# A helical minibinder against a DUF3575 domain-containing protein

A loop tryptophan, flanked by a proline and a glutamate, distinguishes this site on a DUF3575 domain-containing protein from Bacteroidia. The starting 69-residue binder laid two helices across that loop and the neighboring helix and strands. All structures and binding effects described here were computed, not measured.

Target sequence: MVAIVLLCTFSGTYAQVAGVKTNLIVDATTTMNVGLEIATAPKNTLDLYVNWNPWEPGGGRLIKHLLIQPEYRFWFCEKFAGSFLGVHLHGGLFNMAGVKLPFNMYPGLRDNRYEGEFIGGGVSYGYQWVLSKSWNLEANVGAGYAYINYDKYQCGNCGKRLEKDRDKHYFGPTKAALSIVYVF

Starting binder: DLAEKFKKLLEKLLKFHIFPFKFYQFLVRKKENGEDDDEKEEEMFEKMFKLREEMIEAMFEFLEELANQ

Here is the predicted structure of the unmutated complex.
């Protein structure tokens, strides 16, 4: 009885306000991404965000990755308008080779292939500008932690494993978004 | 002005989100059927990158106009 009542109540909550979004920064990296943000209270939302890049452009380059990043948001004034703080979890998979990151970060990605997984969490601050009745612009930045487990291979188009089951603890930026949001 | 720039951005954004799914479906069919059409694959990558550049241009035009409001 209680579980059935909670499901019915929750379903009614989903009919109030929601938004679907895409992050323009991530779009610029040729990565498919979509988010669904659902109001859970007048000043709270749940953001469910996914990145997926399946591409192998050639020349031993791989940029494959998958990210899932749920975030619970606490809005200062009201949902879908102005400032918010968020707490998120993230996890995913990657298989990357022949990639040059900005600021010469992780230069090993240019020469070697890294395949693995990660999980972690963080906090964020964001702001949504109301552009019209149904459209918002969102800026959101976040930082946190990720536990990364990976294997290292000699190159992107060969299978020789150089290192197995390596661990890395990451502390730093975990989210950077400039998103177009359709609110309905 | 701002409304026109936003509409242009939405049009480019929509094209950029539709085409990659068509391309991925092509890649899946190519692998399943054993087809050797590397020229078509290269053309589809070029189209995807062109759509991305058009979206990025529209994005900067919109943001620039927004900043001038």
């Amino acid at each position: 009885m209680v579980a059935i009542v909670l499901l019915c109540t929750f379903s009614g909550t989903y009919a109030q306000v929601a938004g679907v979004k895409t992050n323009l920064i991530v779009d610029a990296t040729t990565t498919m991404n979509v988010g669904l943000e659902i109001a859970t209270a007048p000043k709270n939302t749940l953001d469910l965000y996914v990145n997926w890049n399946p591409w192998e452009p050639g020349g031993g380059r791989l940029i494959k990755h998958l990210l899932i990043q749920p975030e619970y948001r606490f809005w200062f004034c009201e949902k879908f308008a102005g400032s918010f703080l968020g707490v998120h979890l993230h996890g995913g998979l990657f298989n990357m080779a022949g990639v040059k990151l900005p600021f010469n970060m992780y230069p090993g990605l240019r020469d070697n292939r890294y395949e693995g997984e990660f999980i972690g969490g963080g906090v964020s601050y964001g702001y949504q500008w109301v552009l019209s009745k149904s459209w918002n612009l969102e800026a959101n930045v976040g930082a946190g932690y990720a536990y990364i487990n990976y294997d290292k291979y000699q190159c992107g188009n060969c299978g020789k494993r150089l290192e197995k089951d390596r661990d890395k603890h990451y502390f730093g930026p975990t989210k950077a978004a400039l998103s177009i949001v359709y609110v309905f | 002005d701002l409304a026109e720039k936003f509409k242009k951005l939405l049009e480019k954004l929509l094209k950029f989100h539709i085409f990659p799914f068509k391309f991925y479906q092509f890649l899946v069919r190519k692998k399943e059927n054993g087809e050797d059409d590397d020229e078509k694959e290269e053309e589809m990558f070029e189209k995807m990158f062109k759509l991305r550049e058009e979206m990025i241009e529209a994005m900067f035009e919109f943001l620039e106009e927004l900043a001038n409001q």

## 1. Phe45Ala

Phe45, in the binder's second helix, rested against target Trp55, Glu56 and Pro57. The alanine variant was predicted to bind less tightly than the starting design and was dropped. Alanine made no lasting contact, probably because a methyl group could not reach the loop.

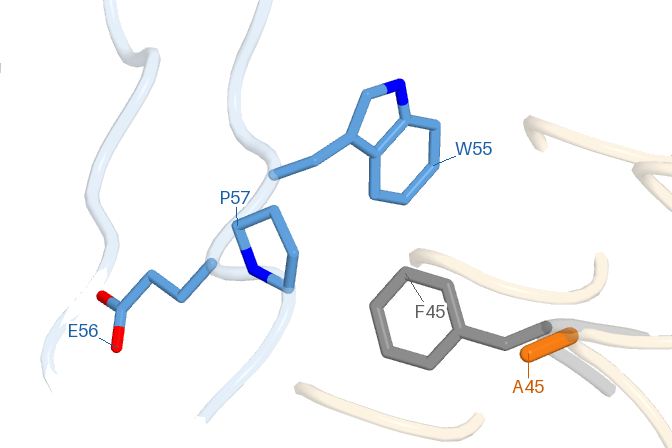
Phe45Ala beside target Trp55, Glu56 and Pro57, with the old side chain gray, the new one orange and target residues blue. Here and below, any dashes link polar atoms that lie close in one sampled model; the text counts only contacts that most of the models share.

## 2. Phe49Met + Arg52Ala + Phe62Leu

In the second helix, Phe49 touched target Thr30, Arg52 lay against Ala28 and hydrogen-bonded to Thr30, and Phe62 grazed Leu131 and Leu137. With these substitutions, the modelled complex was far weaker, and they were discarded. No reliable pose emerged. Losing arginine's hydrogen bond may have contributed, but no substitution was isolated.

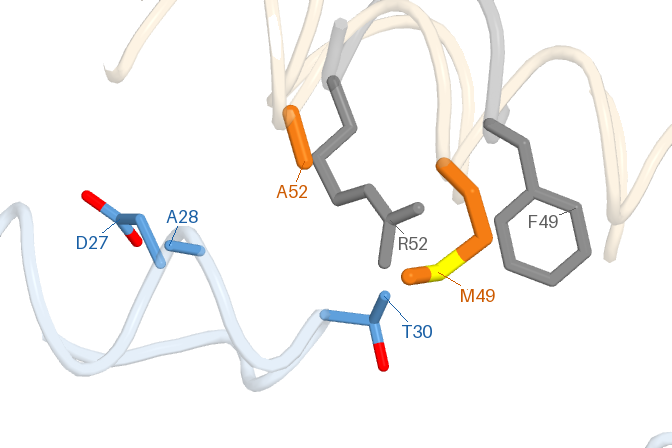
Arg52Ala and Phe49Met near target Asp27, Ala28 and Thr30.

## 3. Met48Asn

Met48, in the second helix, bridged target Thr30 and Trp55. Asparagine made a far worse predicted binder and was not kept. Its placement was uncertain, but a short polar amide was probably a poor replacement for a flexible, nonpolar chain against tryptophan.

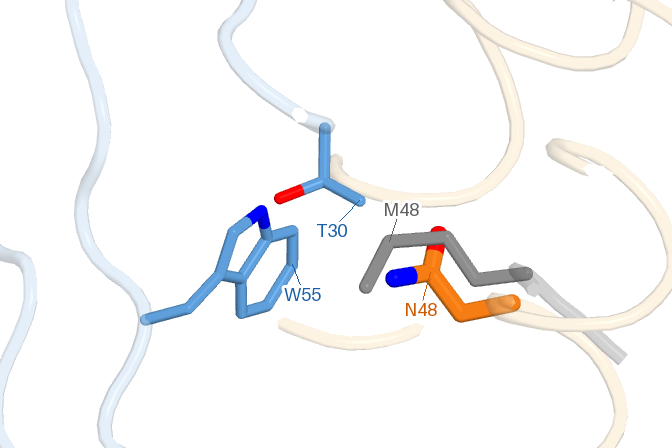
Met48Asn near target Thr30 and Trp55.

## 4. Phe23Leu

Phe23, in the first helix, leaned on target Trp55. Leucine seemed favorable to predicted binding and entered the running best. It kept that contact, while binder Leu9 gained one with target Ile180. The smaller side chain may have let the helix settle differently.

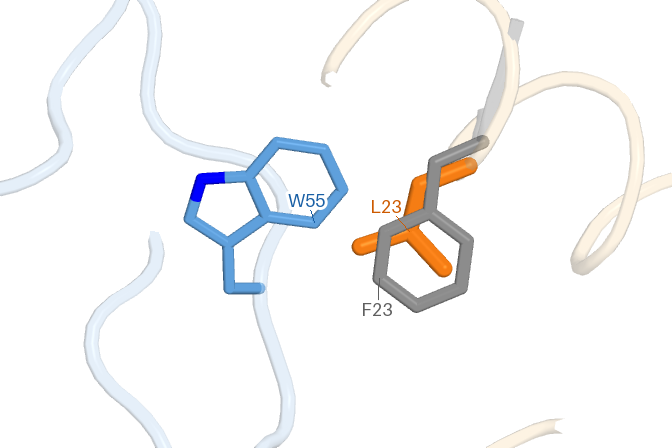
Phe23Leu beside target Trp55.

## 5. Leu13Val + His17Thr + Phe45Arg

In the first helix, Leu13 touched target Thr22, Leu24 and Ile180, and His17 hydrogen-bonded to Thr22 and Asp27. Binder Phe45 covered target Trp55 and Pro57. Predicted affinity was far lower, so the running best stood. The variant had no dependable pose. Losing histidine's bonds or putting charge against the loop could have been responsible.

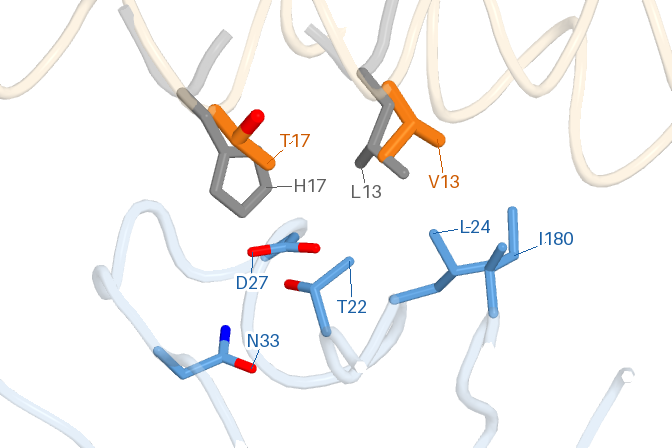
Leu13Val and His17Thr near target Thr22, Leu24, Asp27, Asn33 and Ile180.

## 6. Phe45Tyr

Binder Phe45 still sat against target Trp55 and Pro57. The tyrosine variant was predicted to bind more tightly and became the running best. Tyrosine kept both contacts and hydrogen-bonded to the backbone of target Glu56, while binder Phe49 reached Pro57. The hydroxyl probably added a polar anchor without sacrificing ring packing.

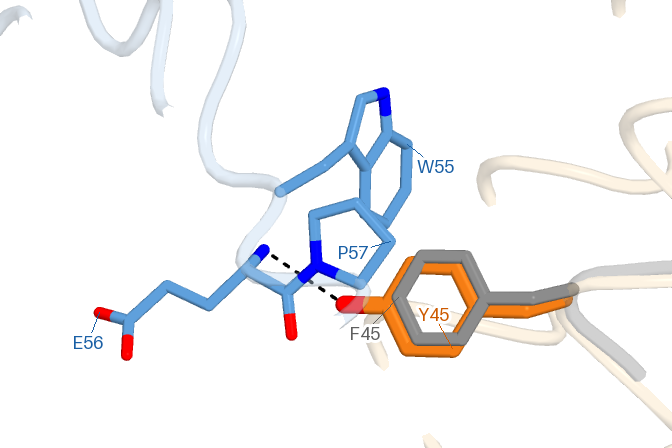
Phe45Tyr beside target Trp55, Glu56 and Pro57.

## 7. Lys15Glu

Lys15, in the first helix, had no persistent target contact. When glutamate was introduced, the modelled complex was about as tight, and lysine stayed. Glutamate also made no contact, which probably explained why reversing the charge mattered so little.

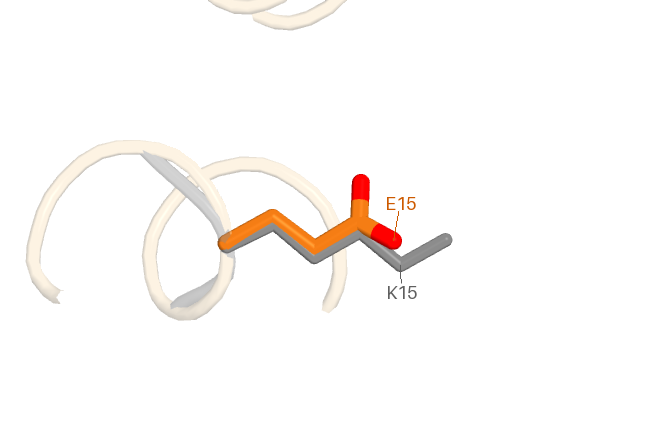
Lys15Glu, with no target residue close enough to draw.

## 8. Tyr24Phe + Phe49Tyr + Met55Phe

Binder Tyr24, in the first helix, lay against target Trp52, Pro54 and Trp55. In the second helix, Phe49 touched target Thr30 and Pro57, and Met55 touched Asp27. The combination gave a worse predicted binder and was set aside.

Binder Phe24 kept its partners, but Tyr49 lost target Pro57. Binder Phe55 added target Leu24 and Ala28, and Arg52 bonded to the Ala28 backbone. These mixed changes did not clearly explain the decline.

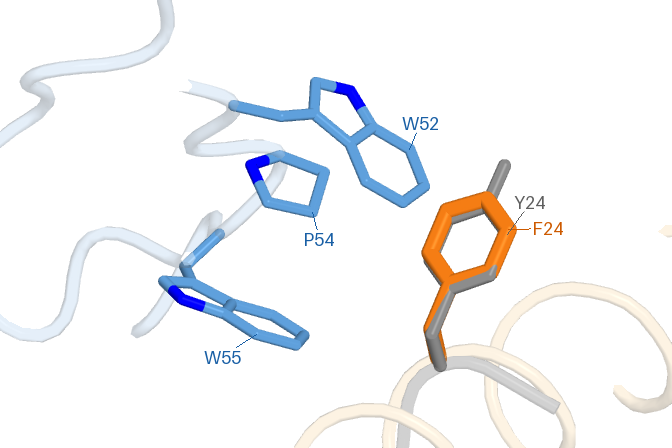
Tyr24Phe beside target Trp52, Pro54 and Trp55.

## 9. Leu9Phe

Leu9, early in the first helix, touched target Ile180. Phenylalanine seemed inconsequential for predicted binding and was not retained. The ring added target Leu24, and binder Phe62 engaged Leu131. However, binder Phe6, Leu13 and Leu63 lost target Leu131, Leu24 and Leu178, respectively, so the extra bulk apparently just redistributed the packing.

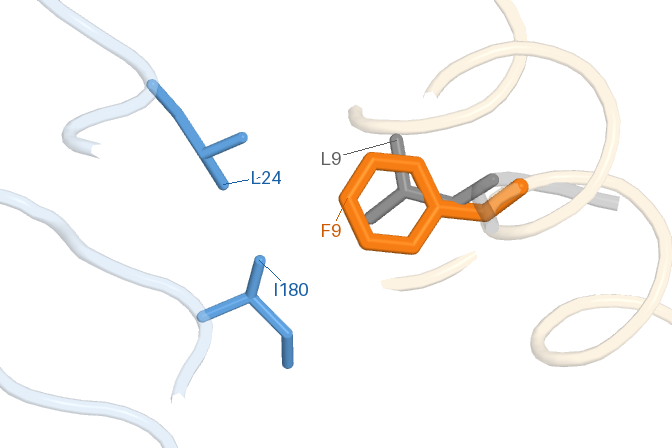
Leu9Phe beside target Leu24 and Ile180.

## 10. Phe16Leu + Pro20Gln + Met55Phe

In the first helix, Phe16 touched target Asp27 and Thr30, and Pro20 touched Met32 and Trp55. Binder Met55 met target Asp27. Predicted affinity was higher, and all three substitutions joined the running best.

Binder Gln20 kept proline's contacts and hydrogen-bonded to the backbone of target Thr30, while Leu16 only brushed Asp27. Binder Phe55 spread over target Leu24, Asp27 and Ala28, and Arg52 bonded to the Ala28 backbone. Binder Leu13 traded target Leu24 for Asp27, and Phe6 lost Leu131 and Ile180.

Glutamine's bond, or relief of proline's strain on the helix, may have helped. None was tested alone, and Met55Phe had also appeared in trial 8's weaker prediction.

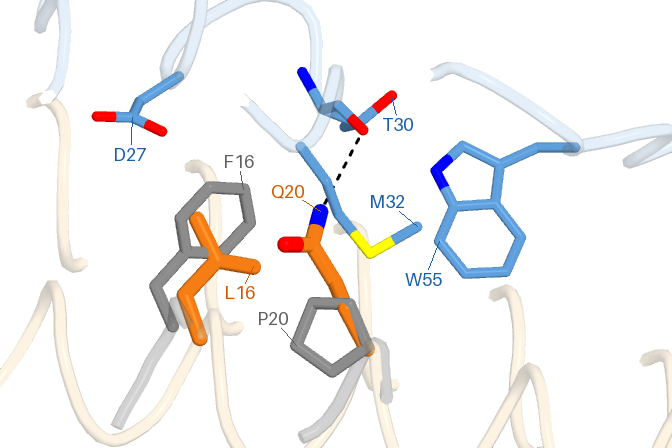
Pro20Gln and Phe16Leu near target Asp27, Thr30, Met32 and Trp55.

## 11. Gln20Arg + Leu23Lys + Phe62Leu

Binder Gln20 bonded to target Thr30 and touched Met32 and Trp55. Binder Leu23 also met Trp55, and Phe62 skimmed target Leu131. The variant was predicted to bind far less tightly and was dropped. No convincing pose was found. Positive charges may have suited this largely nonpolar patch poorly, though Phe62Leu, shared with trial 2, could not be excluded.

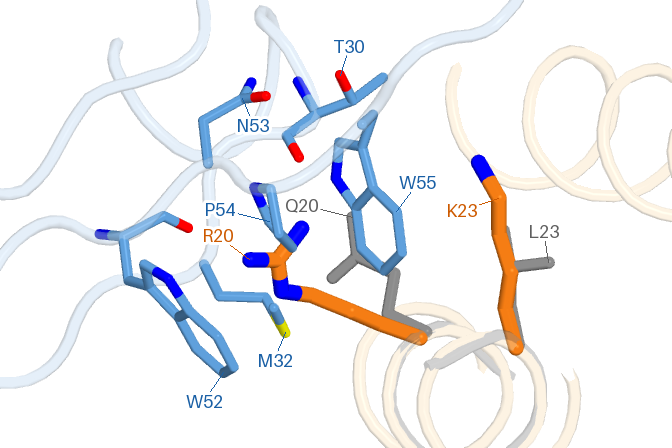
Gln20Arg and Leu23Lys laid onto the earlier design's pose, near target Thr30, Met32, Trp52, Asn53, Pro54 and Trp55.

## 12. Leu13Val

Binder Leu13 now rested on target Asp27. With valine, the modelled complex was essentially no different, and leucine stayed. Valine only grazed target Thr22, Asp27 and Ile180, while binder Phe6 regained Leu131 and Ile180, perhaps compensating. This cast suspicion on trial 5's other substitutions, although the background had since changed.

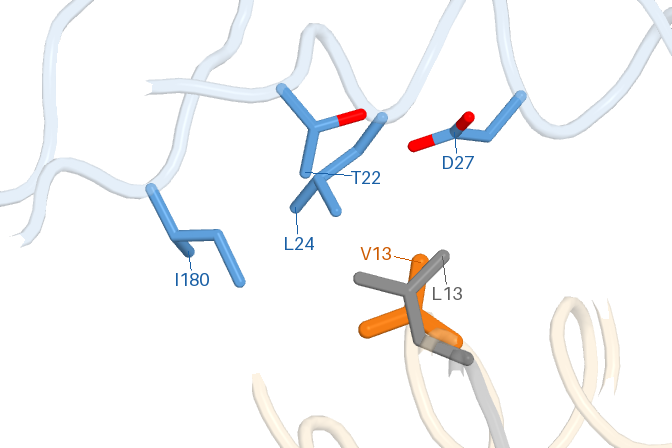
Leu13Val near target Thr22, Leu24, Asp27 and Ile180.

## 13. Tyr24Ile

Binder Tyr24 covered target Trp52, Pro54 and Trp55. Isoleucine brought no clear change in predicted binding and was not kept. It held those contacts and added target Met32, suggesting that neither ring nor hydroxyl was essential.

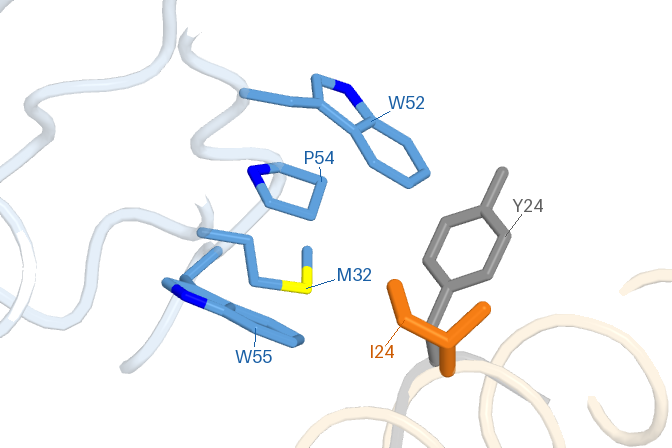
Tyr24Ile beside target Met32, Trp52, Pro54 and Trp55.

## 14. Ile56Leu

Ile56, in the second helix, touched target Ala28. Leucine appeared neutral for predicted binding, so isoleucine remained. The contact survived, and binder Leu13 picked up target Ile180. Either isomer apparently covered the small alanine adequately.

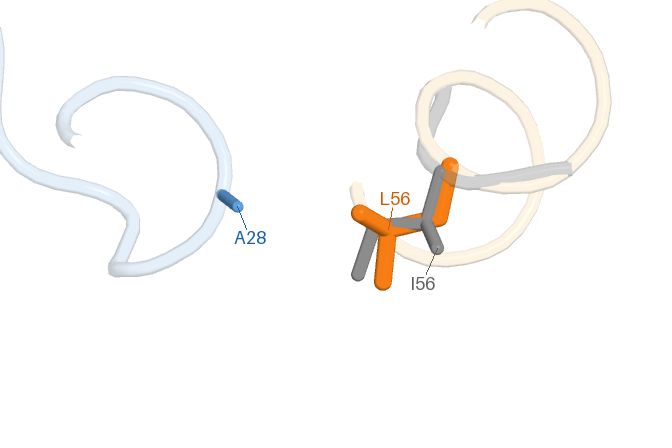
Ile56Leu beside target Ala28.

## 15. Phe49Tyr

Binder Phe49 lay against target Thr30 and Pro57. Predicted affinity with tyrosine was similar, and the running best was unchanged. Both contacts persisted, but unlike at position 45, the hydroxyl gained no bond to the target, probably explaining the lack of benefit.

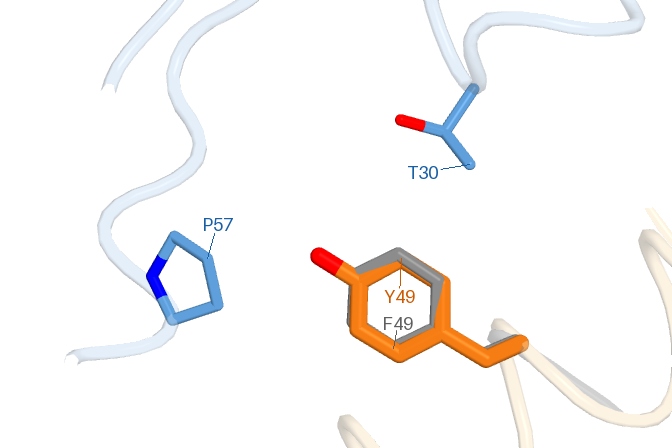
Phe49Tyr beside target Thr30 and Pro57.

## 16. Met59Ile

Met59, in the second helix, touched target Leu24. The isoleucine variant was predicted to bind about as tightly and was not adopted. It kept the contact, suggesting that nonpolar character mattered more than exact shape.

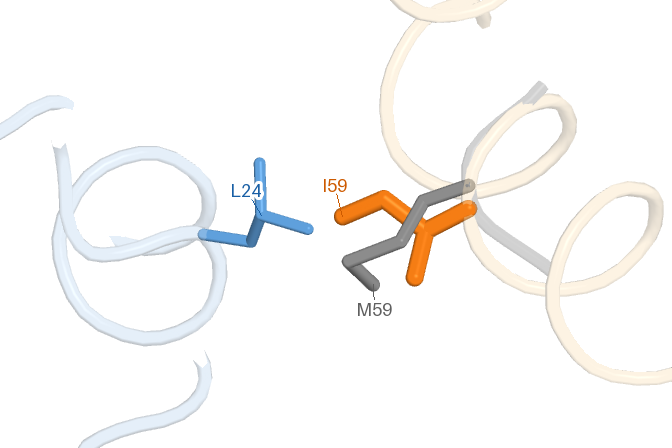
Met59Ile beside target Leu24.

## What the predictions favor

The overall best came from trial 10 and carried Phe16Leu + Pro20Gln + Phe23Leu + Phe45Tyr + Met55Phe. It was predicted to bind far better than the start, with a confidently modelled interface.

Final binder: DLAEKFKKLLEKLLKLHIFQFKLYQFLVRKKENGEDDDEKEEEMYEKMFKLREEFIEAMFEFLEELANQ

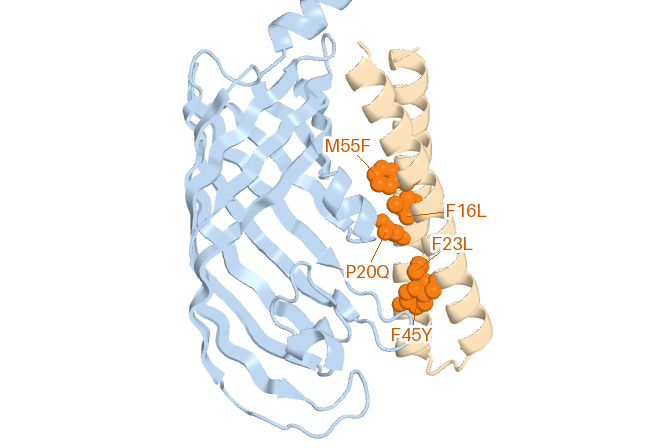
The final complex, with the target pale blue, the binder pale orange and side chains that differ from the start as orange spheres.

The predictions favored enclosing target Trp55 with largely nonpolar side chains: leucine at binder positions 23 and 27, tyrosine or isoleucine at 24, methionine at 48 and tyrosine at 45. Polar anchors accompanied this packing, with binder Tyr45, Gln20 and Arg52 bonding to the backbones of target Glu56, Thr30 and Ala28, and His17 to Asp27. Of these anchors, only Tyr45 was supported by a single substitution.

Binder Phe49 covered target Thr30 and Pro57, while Phe55, Ile56 and Met59 covered the target helix around Leu24 and Ala28. Similar side chains were tolerated at 49, 56 and 59, as at 9 and 13, without predicted gain.

The predictions argued most directly against shrinking position 45 to alanine or placing a short polar residue at 48. On the less certain evidence of combined substitutions, they also disfavored positive charges at 20, 23 or 45, replacing His17 or Arg52, and trimming Phe62.